Q: What are the two sequences?

A: The target, an alpha/beta fold hydrolase from Gammaproteobacteria, or possibly one domain of it, is: MTDPSATPVLPAAVVHGCAAGPAVPDVLLIHGAGGDHRHFPPALTDLPGVRVHALDLPGHGAAEGRFADSVEVYADAVAAYVESRGLARVVLAGHSMGGAVVMTLALRAPAWLRAQVLIGTGSRLKVLPVLFDLIDDDWPGAVATIVSGLFGPDADPAQVEAVRGRYLDGPPARLRADLRACTRFDIGERLGTLRLPTLVVSGALDVMTPPKYGRALAAAIPGAHHVEIAGAGHMLALERPQAVRAALAGFLTTLDHAQE

The starting design, an 82-residue minibinder, is: MLKPKEYMVDEDDDFSMFIFIKNKNDFHLMAVDKDDDLDFFLKLTKKAYKKVLKKVKKIKPNDKGKKYIEKFKKDIELKFKD

Co-folded model of the target and the binder:
Amino acid sequence: MTDPSATPVLPAAVVHGCAAGPAVPDVLLIHGAGGDHRHFPPALTDLPGVRVHALDLPGHGAAEGRFADSVEVYADAVAAYVESRGLARVVLAGHSMGGAVVMTLALRAPAWLRAQVLIGTGSRLKVLPVLFDLIDDDWPGAVATIVSGLFGPDADPAQVEAVRGRYLDGPPARLRADLRACTRFDIGERLGTLRLPTLVVSGALDVMTPPKYGRALAAAIPGAHHVEIAGAGHMLALERPQAVRAALAGFLTTLDHAQE
Amino acid sequence: MLKPKEYMVDEDDDFSMFIFIKNKNDFHLMAVDKDDDLDFFLKLTKKAYKKVLKKVKKIKPNDKGKKYIEKFKKDIELKFKD
């Protein structure tokens, strides 16, 4: 039973770093379709002076509960996590579907949300119709096809295989539900209403959410800053961890200054 | 020389055309968006390629598809190089 007053199932989290200082926010990292917290490397979780929460959405990674076919349900879970921990100054960083979760929360304008970081994502998340057929009919083939588009040409083969294996080990229904959540997400008409500090990060070689999507986000969200990472595909945090770290760290520094 | 073998025209709100490309045992799906830009370019297994083509078998070559193949000729060639 879905009761609007009921507490959503909480994400699991791997928490890194010391307690945040009074001026330093908590940073939450939200993975994309079929993923988990391991889509974010130590370069992003081990930032000095920042407490980082790398989440597993419901039904993903170590999290309990069921996966959903709705970005709104995942947004409810993230909000419940933030509120259950009493976090008051939060930066949300989301990759792909996780970016949709972040923007959904940003539209709600909760008091605890300080800023957003949108990684390899867009105001609308297209999914090739053929992928649903492949998931139903040829799960290993679906995974192989998806993974072929996740990484740029210079990606570490061991890293590619680790991601492929994690996708393959997961249930087909979870990826199917996540991709359906993506197809139902479209906030293009509402982007201009967002008034929070925003960083947009794109992989220059991303063929799943091409960099023009990031440029469009930055053009539509007042004050947003866009960084395009050379040589990176869709898994840009894994492919170019130091470049993504530098963009994030620089952004967090600007938030500290603006607070004064 | 690489030669794409099949086309599919999809009346999707998101995509102008899907182009299926075969070179021996190397199979790809190229998606072109409504702005005539390359969007997805994904590798398919042989099994996946054959399954999808059975579902969308009534693909006829057309002038639009030929223009896209020429426009993205270098991208296609790079996919099949070692």
């Amino acid at each position: 039973m879905t009761d609007p007053s009921a507490t959503p199932v909480l994400p699991a989290a791997v928490v890194h770093g010391c307690a945040a200082g009074p001026a330093v926010p908590d940073v939450l990292l939200i993975h994309g379709a079929g993923g988990d917290h391991r889509h974010f490397p130590p370069a992003l979780t081990d930032l000095p002076g920042v407490r980082v929460h790398a989440l597993d959405l419901p039904g993903h990674g170590a999290a309990e509960g069921r996966f959903a076919d709705s970005v709104e349900v995942y947004a409810d879970a993230v909000a419940a996590y933030v509120e259950s921990r009493g976090l008051a100054r939060v930066v949300l960083a989301g990759h792909s579907m996780g970016g949709a979760v972040v923007m959904t929360l940003a539209l709600r304008a909760p008091a605890w949300l300080r800023a957003q970081v949108l990684i390899g994502t867009g105001s609308r998340l297209k999914v090739l119709p053929v992928l649903f057929d492949l998931i139903d009919d040829d799960w290993p083939g679906a995974v192989a096809t998806i993974v072929s588009g996740l990484f740029g040409p210079d990606a570490d083969p061991a890293q590619v295989e680790a991601v492929r294996g994690r996708y393959l080990d997961g249930p087909p229904a979870r990826l199917r539900a996540d991709l359906r959540a993506c197809t139902r997400f479209d906030i293009g008409e509402r982007l201009g209403t967002l008034r929070l500090p925003t960083l947009v990060v794109s992989g220059a070689l991303d063929v799943m959410t091409p960099p023009k999507y990031g440029r469009a986000l930055a053009a539509a969200i007042p004050g947003a800053h866009h960084v395009e990472i050379a040589g990176a595909g869709h898994m840009l945090a894994l492919e170019r961890p130091q470049a993504v770290r530098a963009a994030l760290a620089g952004f967090l520094t600007t938030l500290d200054h603006a607070q004064e | 020389m690489l030669k794409p073998k099949e086309y599919m025209v999809d009346e999707d709100d998101d995509f102008s055309m899907f182009i299926f490309i075969k070179n021996k045992n190397d199979f790809h799906l190229m998606a072109v968006d409504k702005d005539d830009d390359l969007d997805f370019f994904l590798k398919l297994t042989k099994k996946a390629y054959k399954k999808v083509l059975k579902k969308v078998k009534k693909i006829k070559p057309n002038d639009k598809g030929k223009k896209y193949i020429e426009k993205f000729k270098k991208d296609i060639e790079l996919k099949f190089k070692d």

Q: Where do they meet?

A: Mainly along target residues R124 to G149 and V207 to Y213. Hydrophobic L128, V130, L134 and M208 lie among basic R124, K126 and K212 and acidic D133, D137 and D138. All structures and binding effects here are computed, not measured. Residues numbered above 100 are the target's, and the rest are the binder's. Each trial is compared with the reference, the best design so far.

Q: The first trial is F15M/A48L. Loop residue F15 rests against K126 and L128, and helix residue A48 against L134. Would binding be unaffected?

A: No, predicted binding drops sharply, and the complex cannot be modelled reliably. Losing the ring or crowding L134 could be responsible, but the substitutions are not separated.

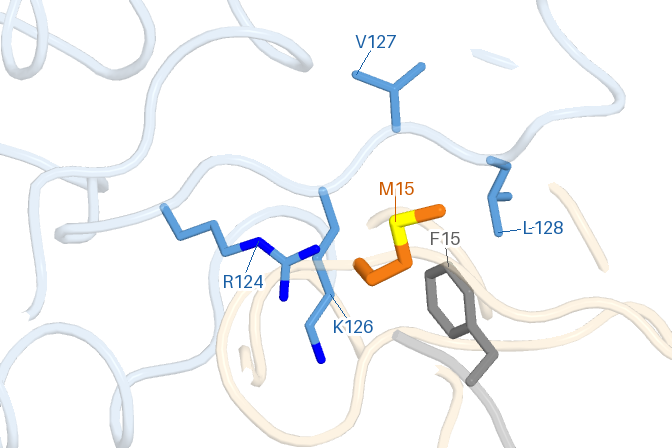
F15M overlaid on the reference pose near target R124, K126, V127 and L128, with the old side chain gray, the new one orange and target residues blue. Only one of the repeated predictions is pictured each time, with dashes for its possible hydrogen bonds; the text goes by what most predictions agree on, which may be fewer bonds.

Q: Strand residue A31 grazes L128, and loop residue T45 grazes D138, G141, A144 and T145. Could A31L/T45G weaken the interaction?

A: Yes, it likely weakens it greatly. The binder shifts, L31 finds no lasting contact, and G45 only brushes T145. Despite new contacts elsewhere, F15 and F18 leave L128. Added bulk or a looser loop might unseat it.

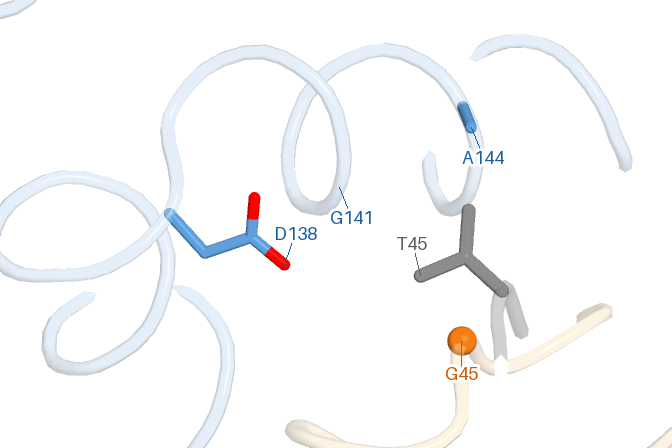
T45G beside target D138, G141 and A144.

Q: F41, on a strand, lightly touches V207. Is binding better after F41R, or not?

A: Not better; it is predicted to be worse. R41 merely skims G149 and V207. D35 and D37 lose their salt bridges to K212, though D39 gains one. The phenylalanine may help hold this strand in shape.

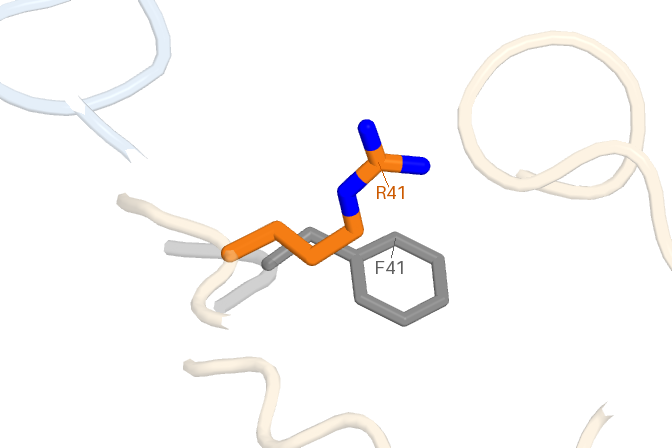
F41R, with no target residue near enough to draw.

Q: K51, on the helix, lies against D137 and hydrogen-bonds to its backbone. If the reference acquires K51I, which way does binding move?

A: Upward, most likely. I51 gives up the hydrogen bond but packs against L134, D137 and D138. A branched hydrophobic side chain probably covers this patch better, despite the acids nearby. K51I joins the reference.

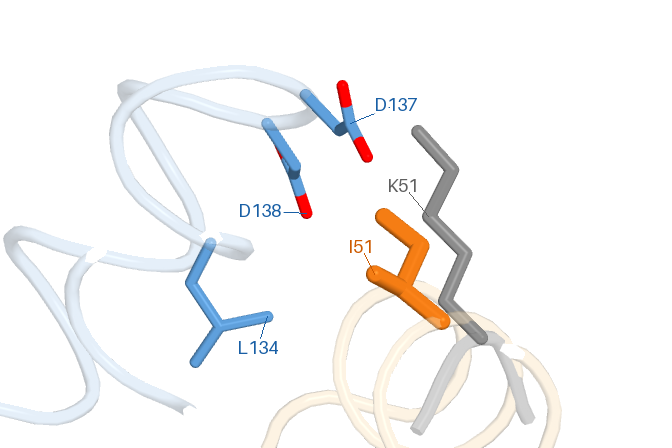
K51I beside target L134, D137 and D138.

Q: Strand residue D39 forms a salt bridge with K126 and a hydrogen bond with Y213. K81, near the binder's end, touches P153 and pairs with D154. What is D39A/K81R likely to do?

A: Likely little or nothing, so the reference stays. A39 only brushes V207, M208 and P210, while R81 keeps the D154 bridge and L78 picks up P153. Either D39's polar contacts are dispensable or the other substitution offsets their loss.

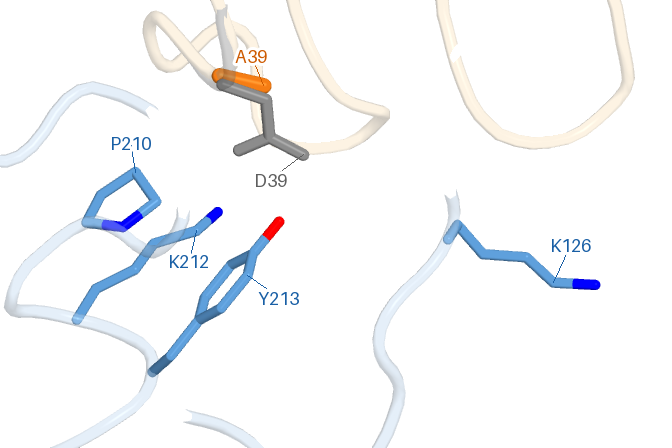
D39A beside target K126, P210, K212 and Y213.

Q: In the reference, strand residue L29 sits against L128. Is it true that L29H leaves binding unaffected?

A: No, predicted binding falls steeply, with no trustworthy docked arrangement. A polar ring probably suits this hydrophobic spot poorly, and it might also disturb the binder's fold.

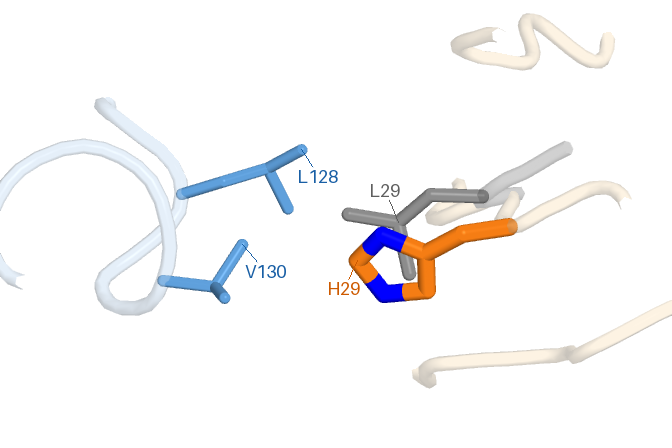
L29H beside target L128 and V130.

Q: Loop residue D13 has no consistent target contact. Could D13P weaken the interaction?

A: Unlikely; it should strengthen it. P13 only grazes R124, but F18 now meets L128 and P129, and L42 returns to L128 as M17 and A31 leave it. Proline may stiffen the loop in a useful shape. D13P is carried forward.

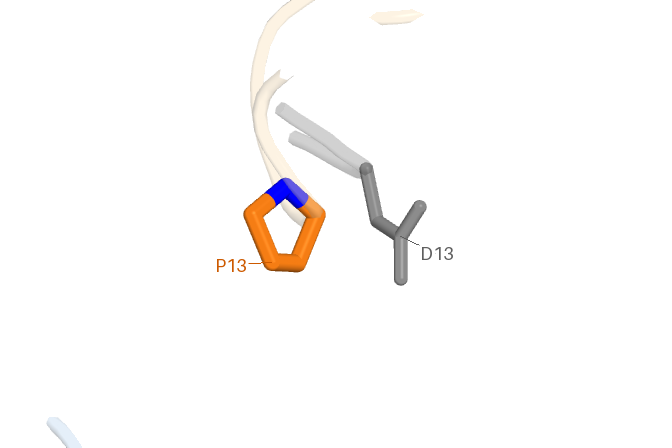
D13P, with no target residue within drawing range.

Q: On the helix, K47 touches D138, while K55 lies against D133 and forms a salt bridge with D137. Is binding better after K47P/K55E?

A: No, the prediction is worse. P47 hardly reaches D138, and E55 puts negative charge beside D133 and D137. Repulsion and a proline-distorted helix are both plausible causes.

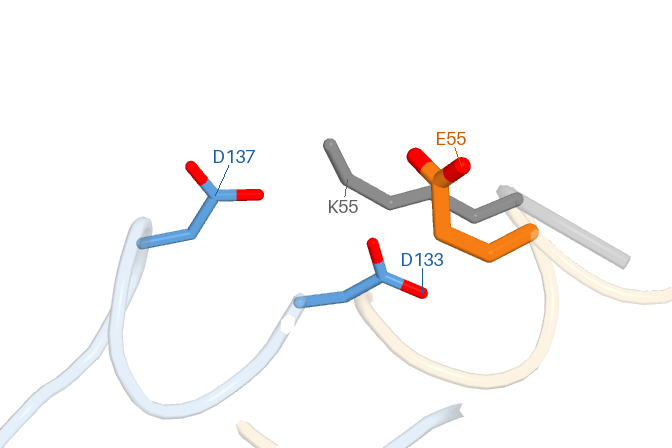
K55E beside target D133 and D137.

Q: Loop residue D14 pairs with R124 and touches K126, and strand residue L42 contacts L128 and T145. With D14P/L42G, where would binding go?

A: Downward, most likely. P14 still touches K126 but cannot form the salt bridge, and G42 only skims S148. Either the lost charge pair or the lost hydrophobic packing could account for it.

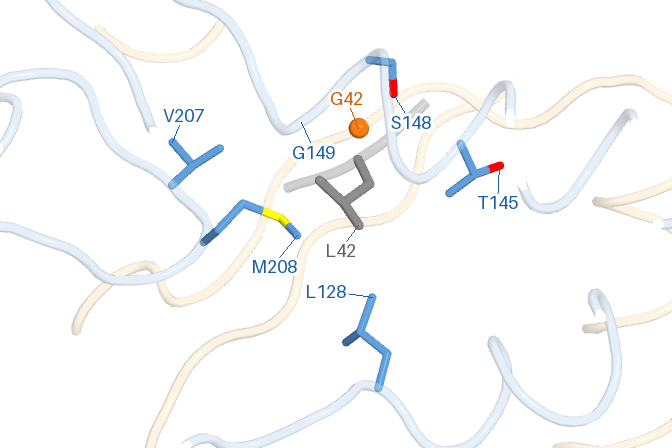
L42G among target L128, T145, S148, G149, V207 and M208.

Q: D12, in a loop, just reaches P129. What is D12Y likely to do to binding?

A: Likely diminish it severely, and no dependable complex emerges. Such a faint original contact does not explain the result; the aspartate may help shape the loop.

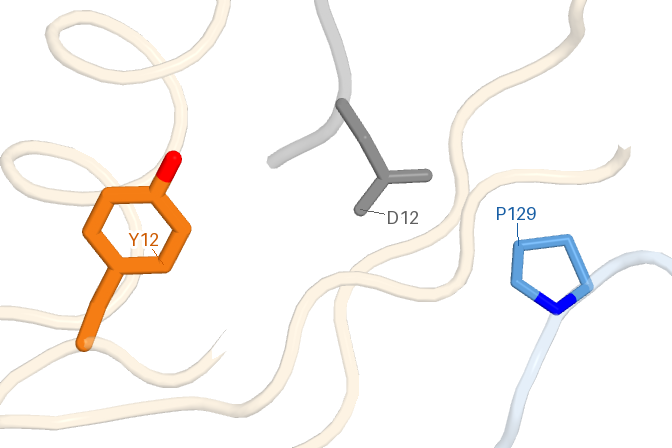
D12Y overlaid on the reference pose near target P129.

Q: Both F20 and F40 are on strands. F20 has no regular target contact, whereas F40 lies against K126, L128 and M208. Would F20L/F40K leave binding unaffected?

A: No, it is predicted to rise. K40 still packs against L128 and M208, and it hydrogen-bonds to the backbones of K126 and M208, while its own backbone bonds to that of V207. Lysine plausibly offers a greasy stem with a hydrogen-bonding tip. L20 stays off the target, but its share of the gain is unknown. Both substitutions enter the reference.

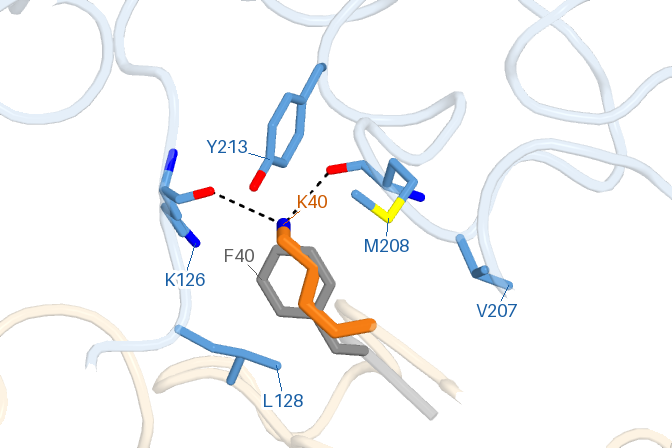
F40K among target K126, L128, V207, M208 and Y213.

Q: Strand residue K43 makes backbone hydrogen bonds with T145 and S148, and K55 now pairs with D133. Could K43E/K55R weaken the interaction?

A: Yes, it likely weakens it drastically, leaving the binder without a reliable placement. Reversing the charge at 43 is the bigger chemical change, but this pair cannot settle which substitution matters.

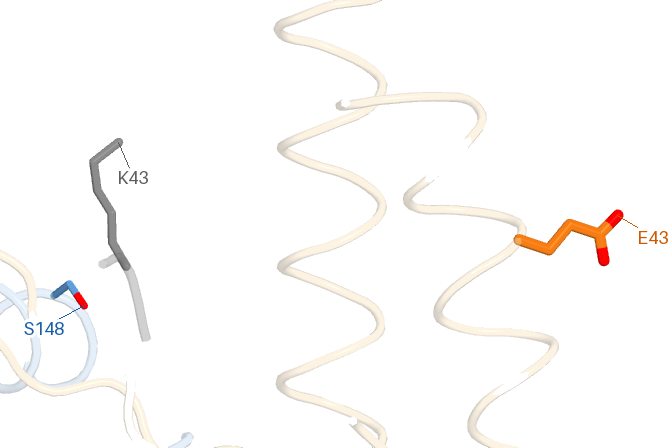
K43E overlaid on the reference pose near target S148.

Q: Helix residue V52 rests on V130. Is binding better after V52L, or not?

A: It is expected to be worse. L52 still meets V130, while D39 loses its packing against Y213 and K79 gains a bond to F151's backbone. The longer side chain may nudge the binder out of its best fit.

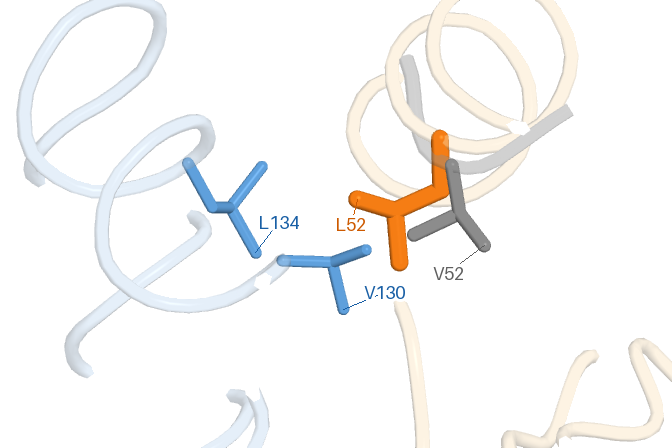
V52L beside target V130 and L134.

Q: F41 now lightly touches G149 and V207. If the reference acquires F41L, which way does binding move?

A: Far downward, most likely, with no convincing bound structure. Since arginine and leucine both fare poorly, the aromatic ring may have a structural role that its light target contacts do not reveal.

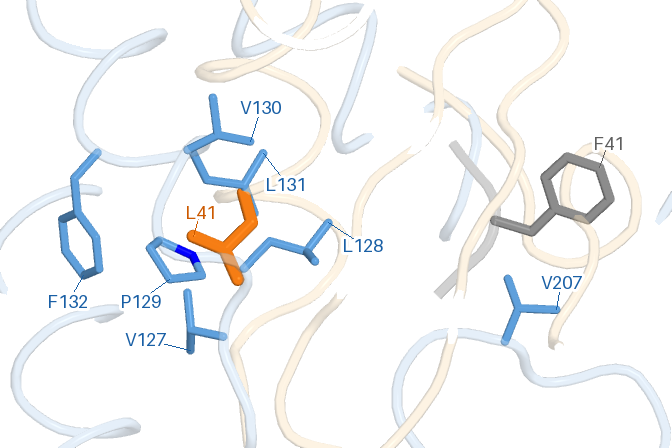
F41L overlaid on the reference pose, with target V127 through F132 and V207.

Q: Y7, on the first strand, makes no persistent contact with the target. What is Y7Q likely to do?

A: Likely diminish binding greatly; the predicted placement becomes uncertain. Interface contacts offer no explanation, so the tyrosine may support the binder's own fold.

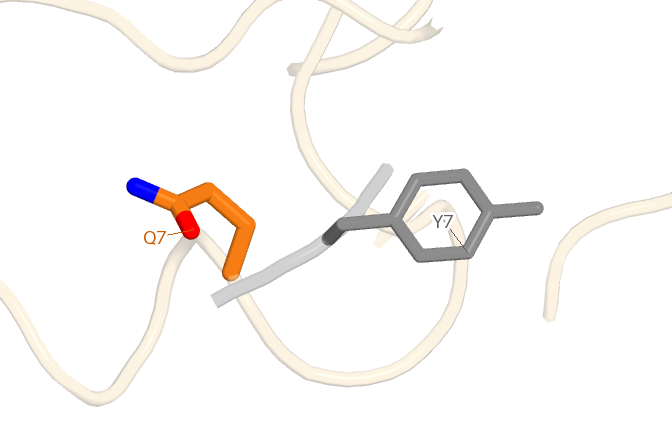
Y7Q overlaid on the reference pose, with no target residue close enough to show.

Q: With V52 against V130 and K55 paired with D133, is it true that V52L/K55R leaves binding unaffected?

A: No, predicted binding drops. L52 touches V130 and L134, and R55 lies against D133 while bridging to D137. V52L also loses alone, so arginine does not rescue it. The complex persists with R55, which hints that K43E drives the failure of K43E/K55R.

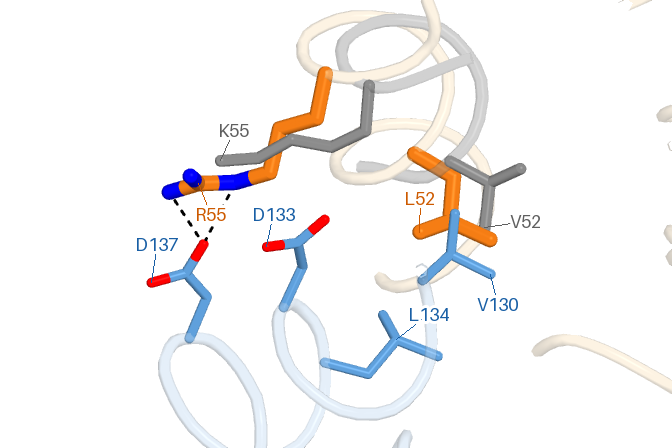
V52L/K55R beside target V130, D133, L134 and D137.

Q: Which design comes out best overall?

A: The one carrying D13P/F20L/F40K/K51I. It has a confidently modelled interface and far better predicted binding than the start. Its sequence is: MLKPKEYMVDEDPDFSMFILIKNKNDFHLMAVDKDDDLDKFLKLTKKAYKIVLKKVKKIKPNDKGKKYIEKFKKDIELKFKD

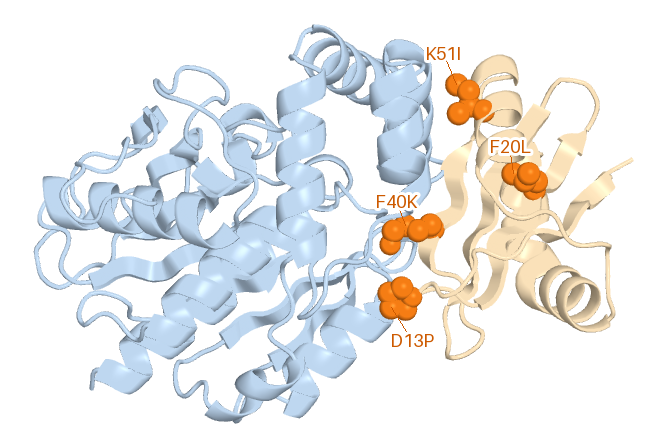
The final complex, with the target pale blue, the binder pale orange and the substituted side chains as orange spheres.

Q: What does this target want from a binder?

A: The predictions favor hydrophobic cover for L128, supplied by F15, F18, L42 and the stem of K40, whose hydrogen bonds reach the target's backbone. Along the helix they favor compact nonpolar residues, with A48 and I51 against L134 and V52 against V130. K43 provides backbone bonds to T145 and S148, and proline suits position 13.

Around this center, the best model has complementary charges: D14 faces R124, D33, D35 and D37 face K212, and K47 and K55 face the acidic patch. D39 pairs with K126 but may be replaceable.

The predictions argue against leucine at 52, histidine at 29, and replacing Y7, D12 or F41, however little those three touch the target. More tentatively, because they come only in pairs, they disfavor glutamate at 43 or 55, glycine at 42 or 45, proline at 14 or 47, and extra bulk at 31 or 48.